User: The target is the cell shape determination protein CcmA, from unclassified Pelagibacteraceae.

Target sequence: MDENNTDMDENNTESVGDEIQSTPIDNDAKAVNIGSGVRVDGRIEGAETSDISGTLTGTLKSSNININSKGAFSGDMSGQEITISGSVDGEINSEDYLIVNNSANIKGVIEYNSLQVSYGARIQGTLRHRGSVQSYSPVSTDEVKEDEINENHEGDQ

Starting binder: GSEKPKIEIYPGGIVFPPLLGPVEFDFQMEPDPNAKIEYEILADNVLRLIFSDEKKGRPPNNILKFKSKEDLEYFVEALEEALKEQ

Modelled complex:
Amino acid sequence: MDENNTDMDENNTESVGDEIQSTPIDNDAKAVNIGSGVRVDGRIEGAETSDISGTLTGTLKSSNININSKGAFSGDMSGQEITISGSVDGEINSEDYLIVNNSANIKGVIEYNSLQVSYGARIQGTLRHRGSVQSYSPVSTDEVKEDEINENHEGDQ
Amino acid sequence: GSEKPKIEIYPGGIVFPPLLGPVEFDFQMEPDPNAKIEYEILADNVLRLIFSDEKKGRPPNNILKFKSKEDLEYFVEALEEALKEQ
Repeated sequence: MDENNTDMDENNTESVGDEIQSTPIDNDAKAVNIGSGVRVDGRIEGAETSDISGTLTGTLKSSNININSKGAFSGDMSGQEITISGSVDGEINSEDYLIVNNSANIKGVIEYNSLQVSYGARIQGTLRHRGSVQSYSPVSTDEVKEDEINENHEGDQ
Repeated sequence: GSEKPKIEIYPGGIVFPPLLGPVEFDFQMEPDPNAKIEYEILADNVLRLIFSDEKKGRPPNNILKFKSKEDLEYFVEALEEALKEQ
């Protein structure tokens, strides 16, 4: 069954007419494509490639993510290779590379390993390189002002 | 660190260097691949990027606020290197 068409990895199965071609023996990650004008609220995980031209709110985890120029994402996004040409508001976590194209508008927190930004793009928020927090040993309590403790040794008298 | 900071400026954009810590950006790239990039240090940890011929363009959109002076200097070193390659 699944094996009998090994030589037609290319859609030759003509599953085109089947609509939601989530093959019955679907393996792991698959492609997700959200078309322009489509609105989805929820969580998408496990896809190998996600191509967003509509509006997605929630969580997106996919090895490759492409937010097209008409696409809009809000929430938490994680992937290895991420390309943004549309709008993103929230958190972006790219493990390998992040490409921000000329029409992109990003607001929020971006964690990246390799970041390329094209002229025309806009980024507001925080950038953090994935390798920059190696010795993450913060001050025990953010500069606690001794103002309170410093009731001042009042024991001194 | 040992890792040299490196910014690459190419006709279509900029490749950002590894940052030593979080950096607050309010930043918009000018849509002119021939714009020259300059910078101005506004405080120990605050840098403004300036695109040539941009009298006031978007001042708030070009501010980078680093967590420390060291982080800013690390970035500036990469920026200076890239500006010499222009």

Reply: All structures and shifts in binding here are computed predictions, with no measurement to confirm them.

User: The first round mutates the binder with P22E/F27Y. P22 grazes the target's T126, L127 and R128, and F27 pairs its backbone with the target's I123. What happens?

Reply: Predicted affinity holds level, so neither mutation is kept. E22 lies against T126 and forms a salt bridge with R128, while Y27 preserves the pairing. (Residues numbered above 100 are always the target's.)

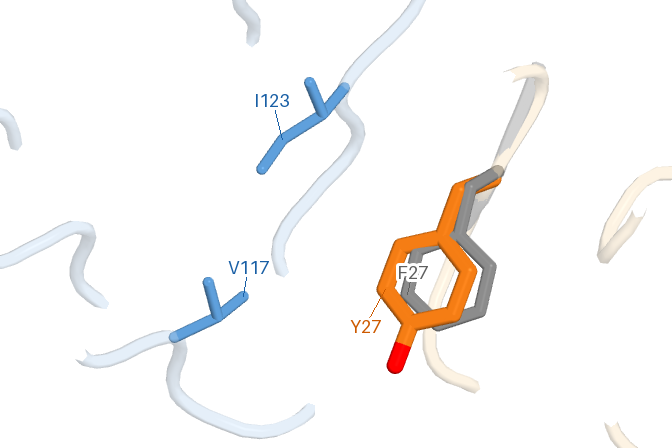
F27Y beside target V117 and I123, with the old side chain gray, the new one orange and target residues blue. Only one of the repeated predictions is pictured each time, with dashes for its possible hydrogen bonds; the text counts only contacts that most of the models share.

User: What about P18S/L20Y/E24Q/D32M? P18 rests on H129, while L20 brushes S132, E24 brushes G125 and T126, and D32 brushes Y119.

Reply: Predicted affinity hardly moves, and the parent sequence stays. The binder sits differently: S18 and Y20 have no lasting contact, Q24 lies near G120 to R122, and M32 meets S132. That shift makes individual effects hard to read.

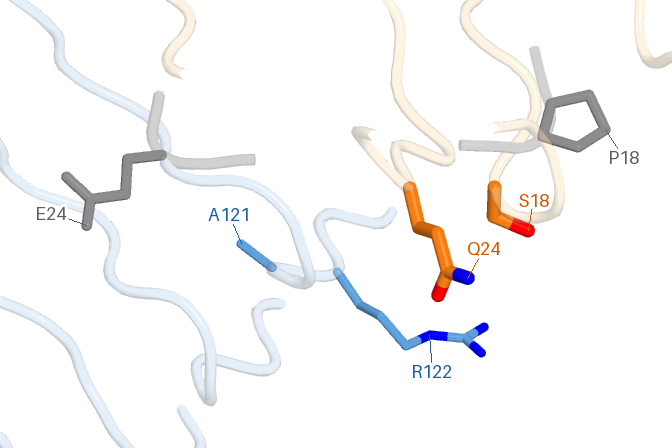
E24Q and P18S with target A121 and R122, the old binder overlaid on the new pose.

User: Next is F16D/L20Q/F27Y/E30D. Loop residue F16 contacts L115 and V117 and pairs with L115's backbone. L20 skims S132, F27 pairs with I123, and E30 skims Y119 and G120.

Reply: Predicted affinity falls, and no reliable pose emerges. A charged aspartate against two hydrophobic side chains is a plausible cause, though four residues change together.

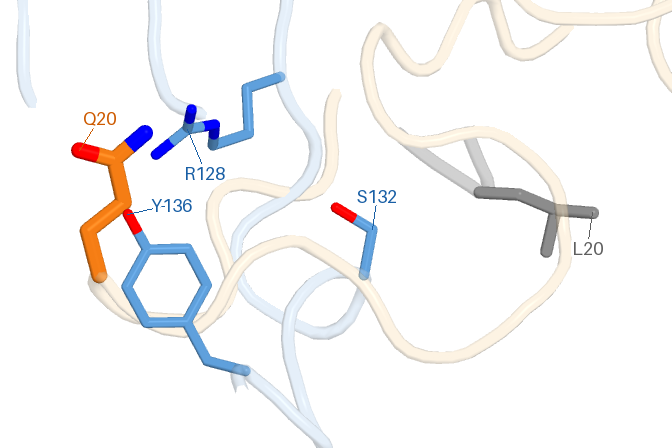
L20Q, overlaid on the earlier pose, with target R128, S132 and Y136.

User: And P22E/F25A? P22 grazes T126 to R128. F25, in the same strand, pairs with G125 and leans on L127.

Reply: Predicted affinity rises sharply, making this the parent sequence. E22 again bridges to R128, A25 keeps both contacts, and F27 now settles against I123. Removing a bulky ring may let the strands fit more closely. P22E brought no gain alongside F27Y, which points toward F25A without isolating it.

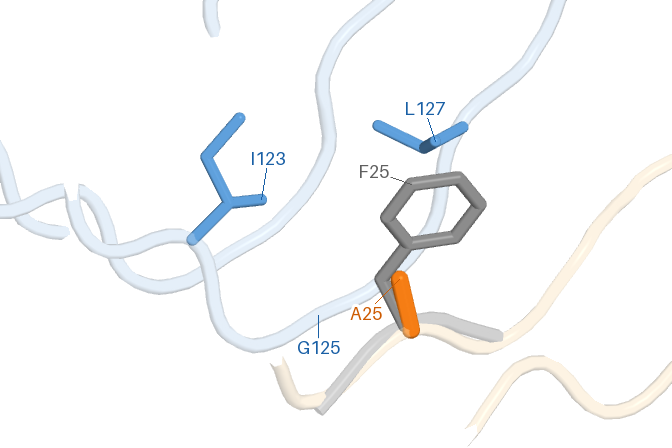
F25A with target I123, G125 and L127.

User: What does F16R/G21S do? F16 sits on L115 and V117, and G21 just reaches L127.

Reply: It brings a steep fall in predicted affinity and leaves the placement uncertain. Arginine probably suits this hydrophobic patch poorly, as aspartate may have, but losing glycine's flexibility could also matter.

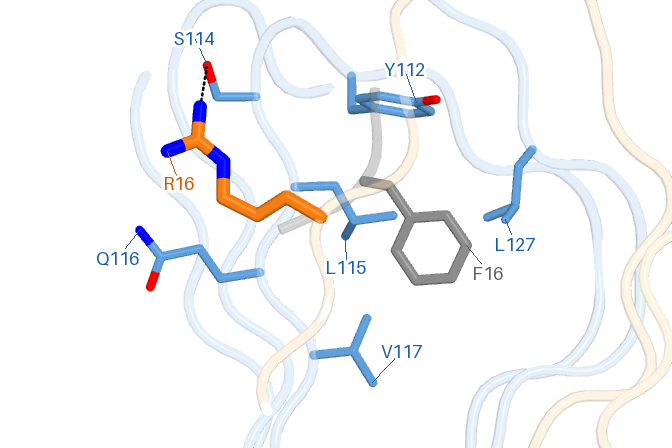
F16R with target Y112, S114 to V117 and L127.

User: How about V15M/L19R/E24D/E30M? V15 rests on Q116. L19 nestles against Y112 and L127, with a backbone hydrogen bond to S132. E24 and E30 touch the target only lightly.

Reply: Predicted affinity falls a long way. M15 only grazes S114 to Q116, R19 has no stable contact, and M30 stays peripheral. New hydrogen bonds from D24 to T126 and G21 to H129 apparently cannot offset the lost packing.

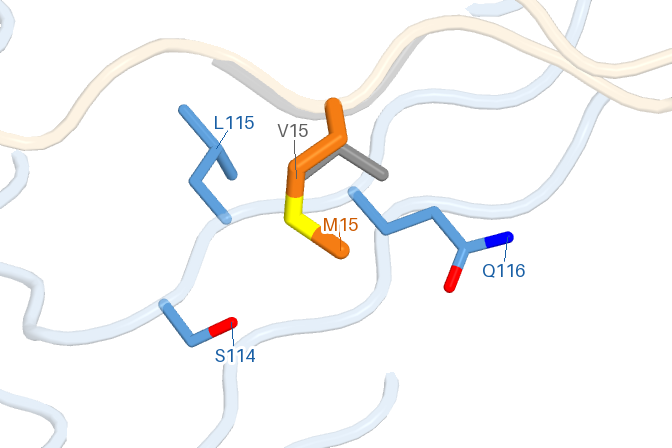
V15M with target S114, L115 and Q116.

User: Then comes P18F/L19H/L20F/Q28P, all in loops. P18 contacts H129, L19 contacts Y112 and L127, L20 skims S132, Q134 and S135, and Q28 lies against R122.

Reply: The fall in predicted affinity is large, with no dependable pose. Three consecutive rings may distort the loop, and proline may disturb the backbone near R122.

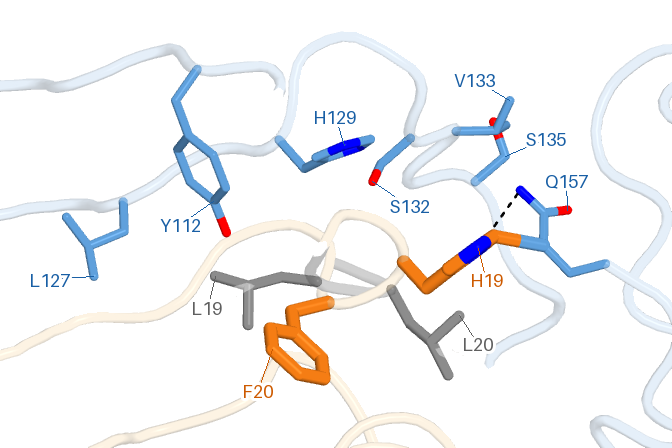
L19H and L20F with nearby target residues, including Y112, L127, H129 and S132.

User: What of L19I/E22L? L19 sits on Y112 and L127, and E22 holds the salt bridge to R128.

Reply: Predicted affinity falls heavily, and the complex is poorly defined. Leucine cannot form that salt bridge, and isoleucine, branching nearer the backbone, may fit position 19 badly. Either could be responsible.

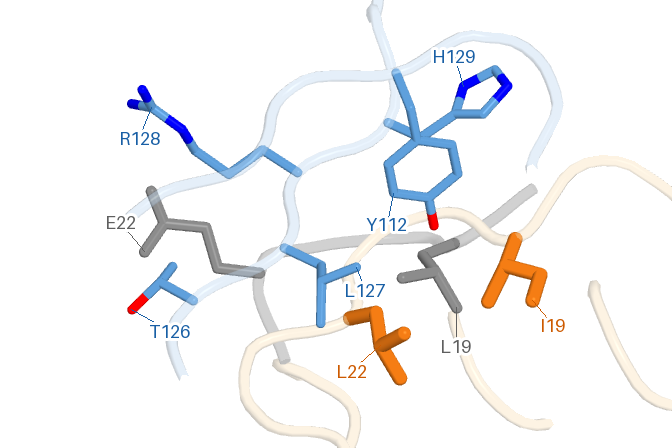
L19I and E22L with target Y112 and T126 to H129.

User: And G12A/L20V? Loop residue G12 makes a backbone hydrogen bond with Y119, and L20 brushes S132, Q134 and S135.

Reply: Predicted affinity falls. A12 keeps the bond and V20 still brushes S132, so the contacts explain little. The loop may prefer a backbone shape that comes easily to glycine.

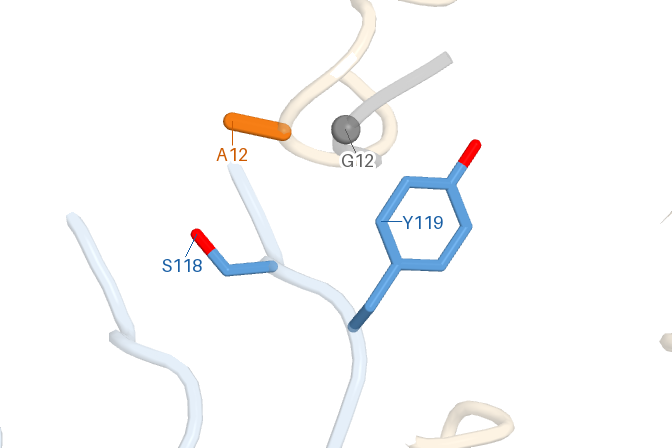
G12A with target S118 and Y119.

User: Next is I14K/L19P/E22L/Q28I. I14 pairs with V117's backbone, L19 rests on Y112 and L127, E22 bridges to R128, and Q28 contacts R122.

Reply: Predicted affinity falls markedly, with no trustworthy pose to inspect. Losing both the leucine and the salt bridge may be enough, and the two new side chains at 14 and 28 could add to the cost.

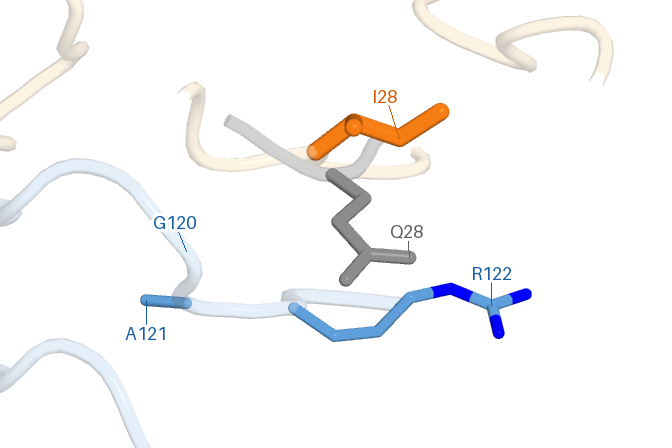
Q28I, overlaid on the earlier pose, with target G120, A121 and R122.

User: What about I7L/M29P? I7 has no regular target contact. Loop residue M29 lies across V117 to Y119, with backbone bonds to G120 and A121.

Reply: A large rise in predicted affinity makes this the parent sequence. L7 stays off the interface, and P29 retains only the Y119 packing and G120 bond. Elsewhere, I14 gains contact with Y119, F16 with Y112, and L19 with H129. Proline may stiffen the loop in a useful shape, although I7L could contribute through the fold.

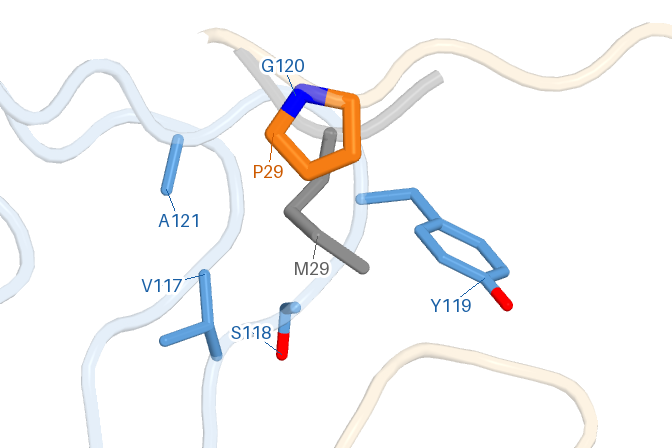
M29P with target V117 to A121, the old binder overlaid on the new pose.

User: And E3Q/E24Q/A25Y/E30R? E3 makes no lasting contact, E24 skims G125 and T126, A25 pairs with G125 and touches L127, and E30 skims G120.

Reply: Predicted affinity falls substantially. Y25 keeps those contacts and reaches I123, while the other three contribute little contact. However, L19 loses H129, and Q28 loses a hydrogen bond to G120 and packing on A121. Renewed bulk at 25 may push the binder out of place, consistent with the F25A round.

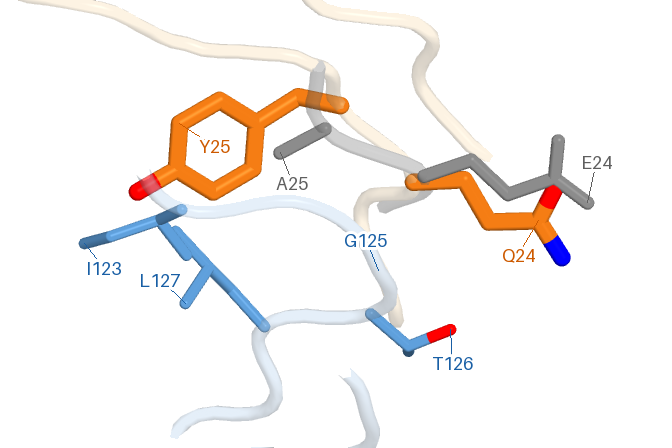
A25Y and E24Q with target I123 and G125 to L127.

User: How does E3W/L19R fare? E3 is off the interface, and L19 now contacts Y112, L127 and H129.

Reply: Predicted affinity falls steeply. W3 finds no partner, while R19 turns to S135 and Y136 and makes a backbone hydrogen bond to H129. F16 and P17 both lose Y112. Leucine probably anchors this loop in a way arginine cannot.

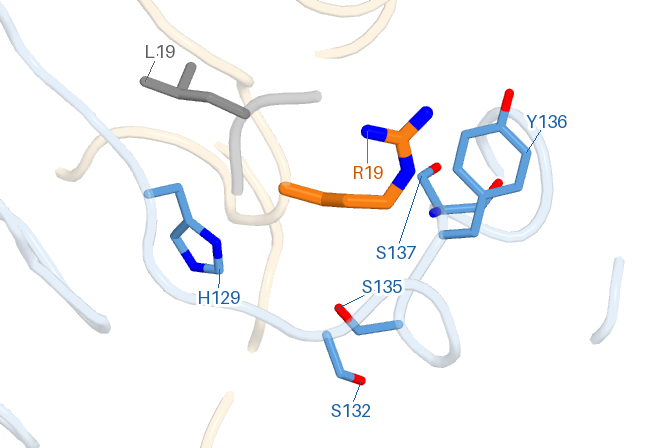
L19R with target H129, S132 and S135 to S137, the old binder overlaid on the new pose.

User: What about F27Y/E30K/R58P/Y74W? F27 pairs with I123 and E30 grazes G120. Neither loop residue R58 nor helix residue Y74 engages the target.

Reply: Predicted affinity rises, and all four enter the parent sequence. Their contacts are unchanged. Y10 gains a hydrogen bond to S118, while the extra packing that I14, F16 and L19 gained with I7L/M29P disappears. These contacts offer no clear explanation.

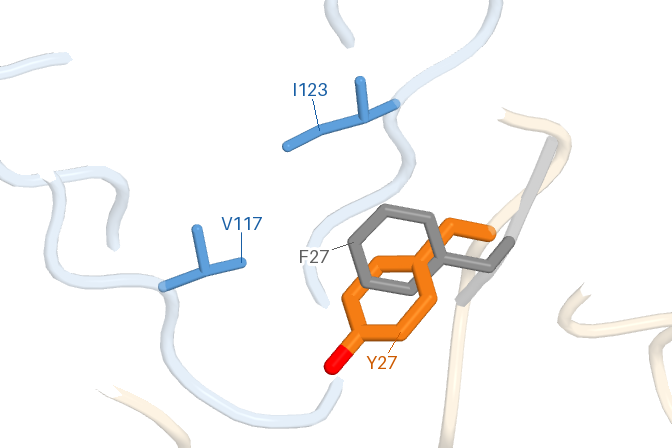
F27Y with target V117 and I123.

User: And I14N/F16Y? I14 pairs with V117, and F16 sits among L115, V117 and L127.

Reply: There is a large fall in predicted affinity, and no convincing pose. Asparagine favors strands less than isoleucine does, and tyrosine may force a hydroxyl into a hydrophobic site.

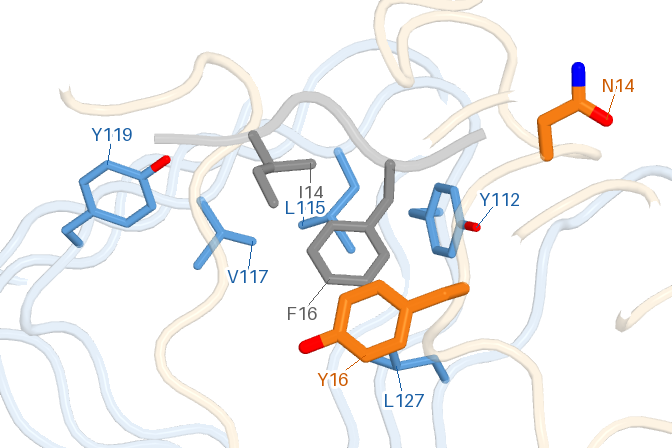
F16Y and I14N, overlaid on the earlier pose, with target Y112, L115, V117, Y119 and L127.

User: What does I14T/A25L/P29F/F51L do? I14 pairs with V117, A25 pairs with G125 and touches L127, and both P29 and strand residue F51 rest on Y119.

Reply: Predicted affinity falls far, and the binder's position is unresolved. Crowding at 25 and altered packing around Y119 are both plausible causes.

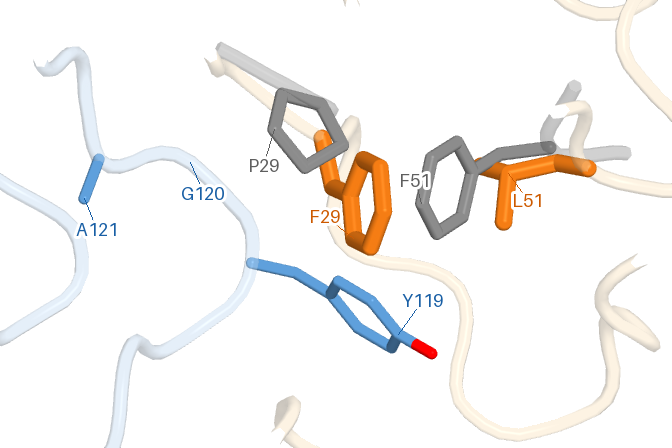
P29F and F51L with target Y119, G120 and A121.

User: Which design is best overall, and what does this target want?

Reply: The best carries I7L/P22E/F25A/F27Y/M29P/E30K/R58P/Y74W. Its interface is confidently modelled, and its predicted affinity is far above the start's.

Final binder: GSEKPKLEIYPGGIVFPPLLGEVEADYQPKPDPNAKIEYEILADNVLRLIFSDEKKGPPPNNILKFKSKEDLEWFVEALEEALKEQ

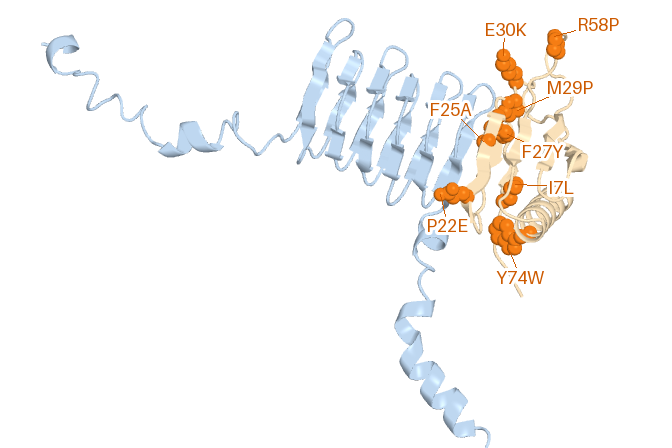
The whole final complex, with the target pale blue, the binder pale orange and side chains that differ from the start as orange spheres.

The predictions favor backbone pairing along two stretches of the target. Binder positions 12, 14 and 16 meet Y119, V117 and L115, while 23, 25, 27 and 29 meet L127, G125, I123 and G120.

Around this framework, they favor hydrophobic F16 on L115, V117 and L127, leucine at 19 on Y112 and L127, and P29 and F51 against Y119. Position 25 appears to need a small side chain, and glycine at 12 and isoleucine at 14 seem worth keeping. Polar groups complete the interface: acidic E22 and D26 face R128 and R122, Y10 bonds to Q116 and S118, E24 to T126, and Q28 to G120 and R122.

The predictions argue against charge or added polarity at 14, 16 and 19, even a conservative swap of L19, bulk at 25, and leucine in place of E22. Every round combines mutations, so each of these preferences remains an inference.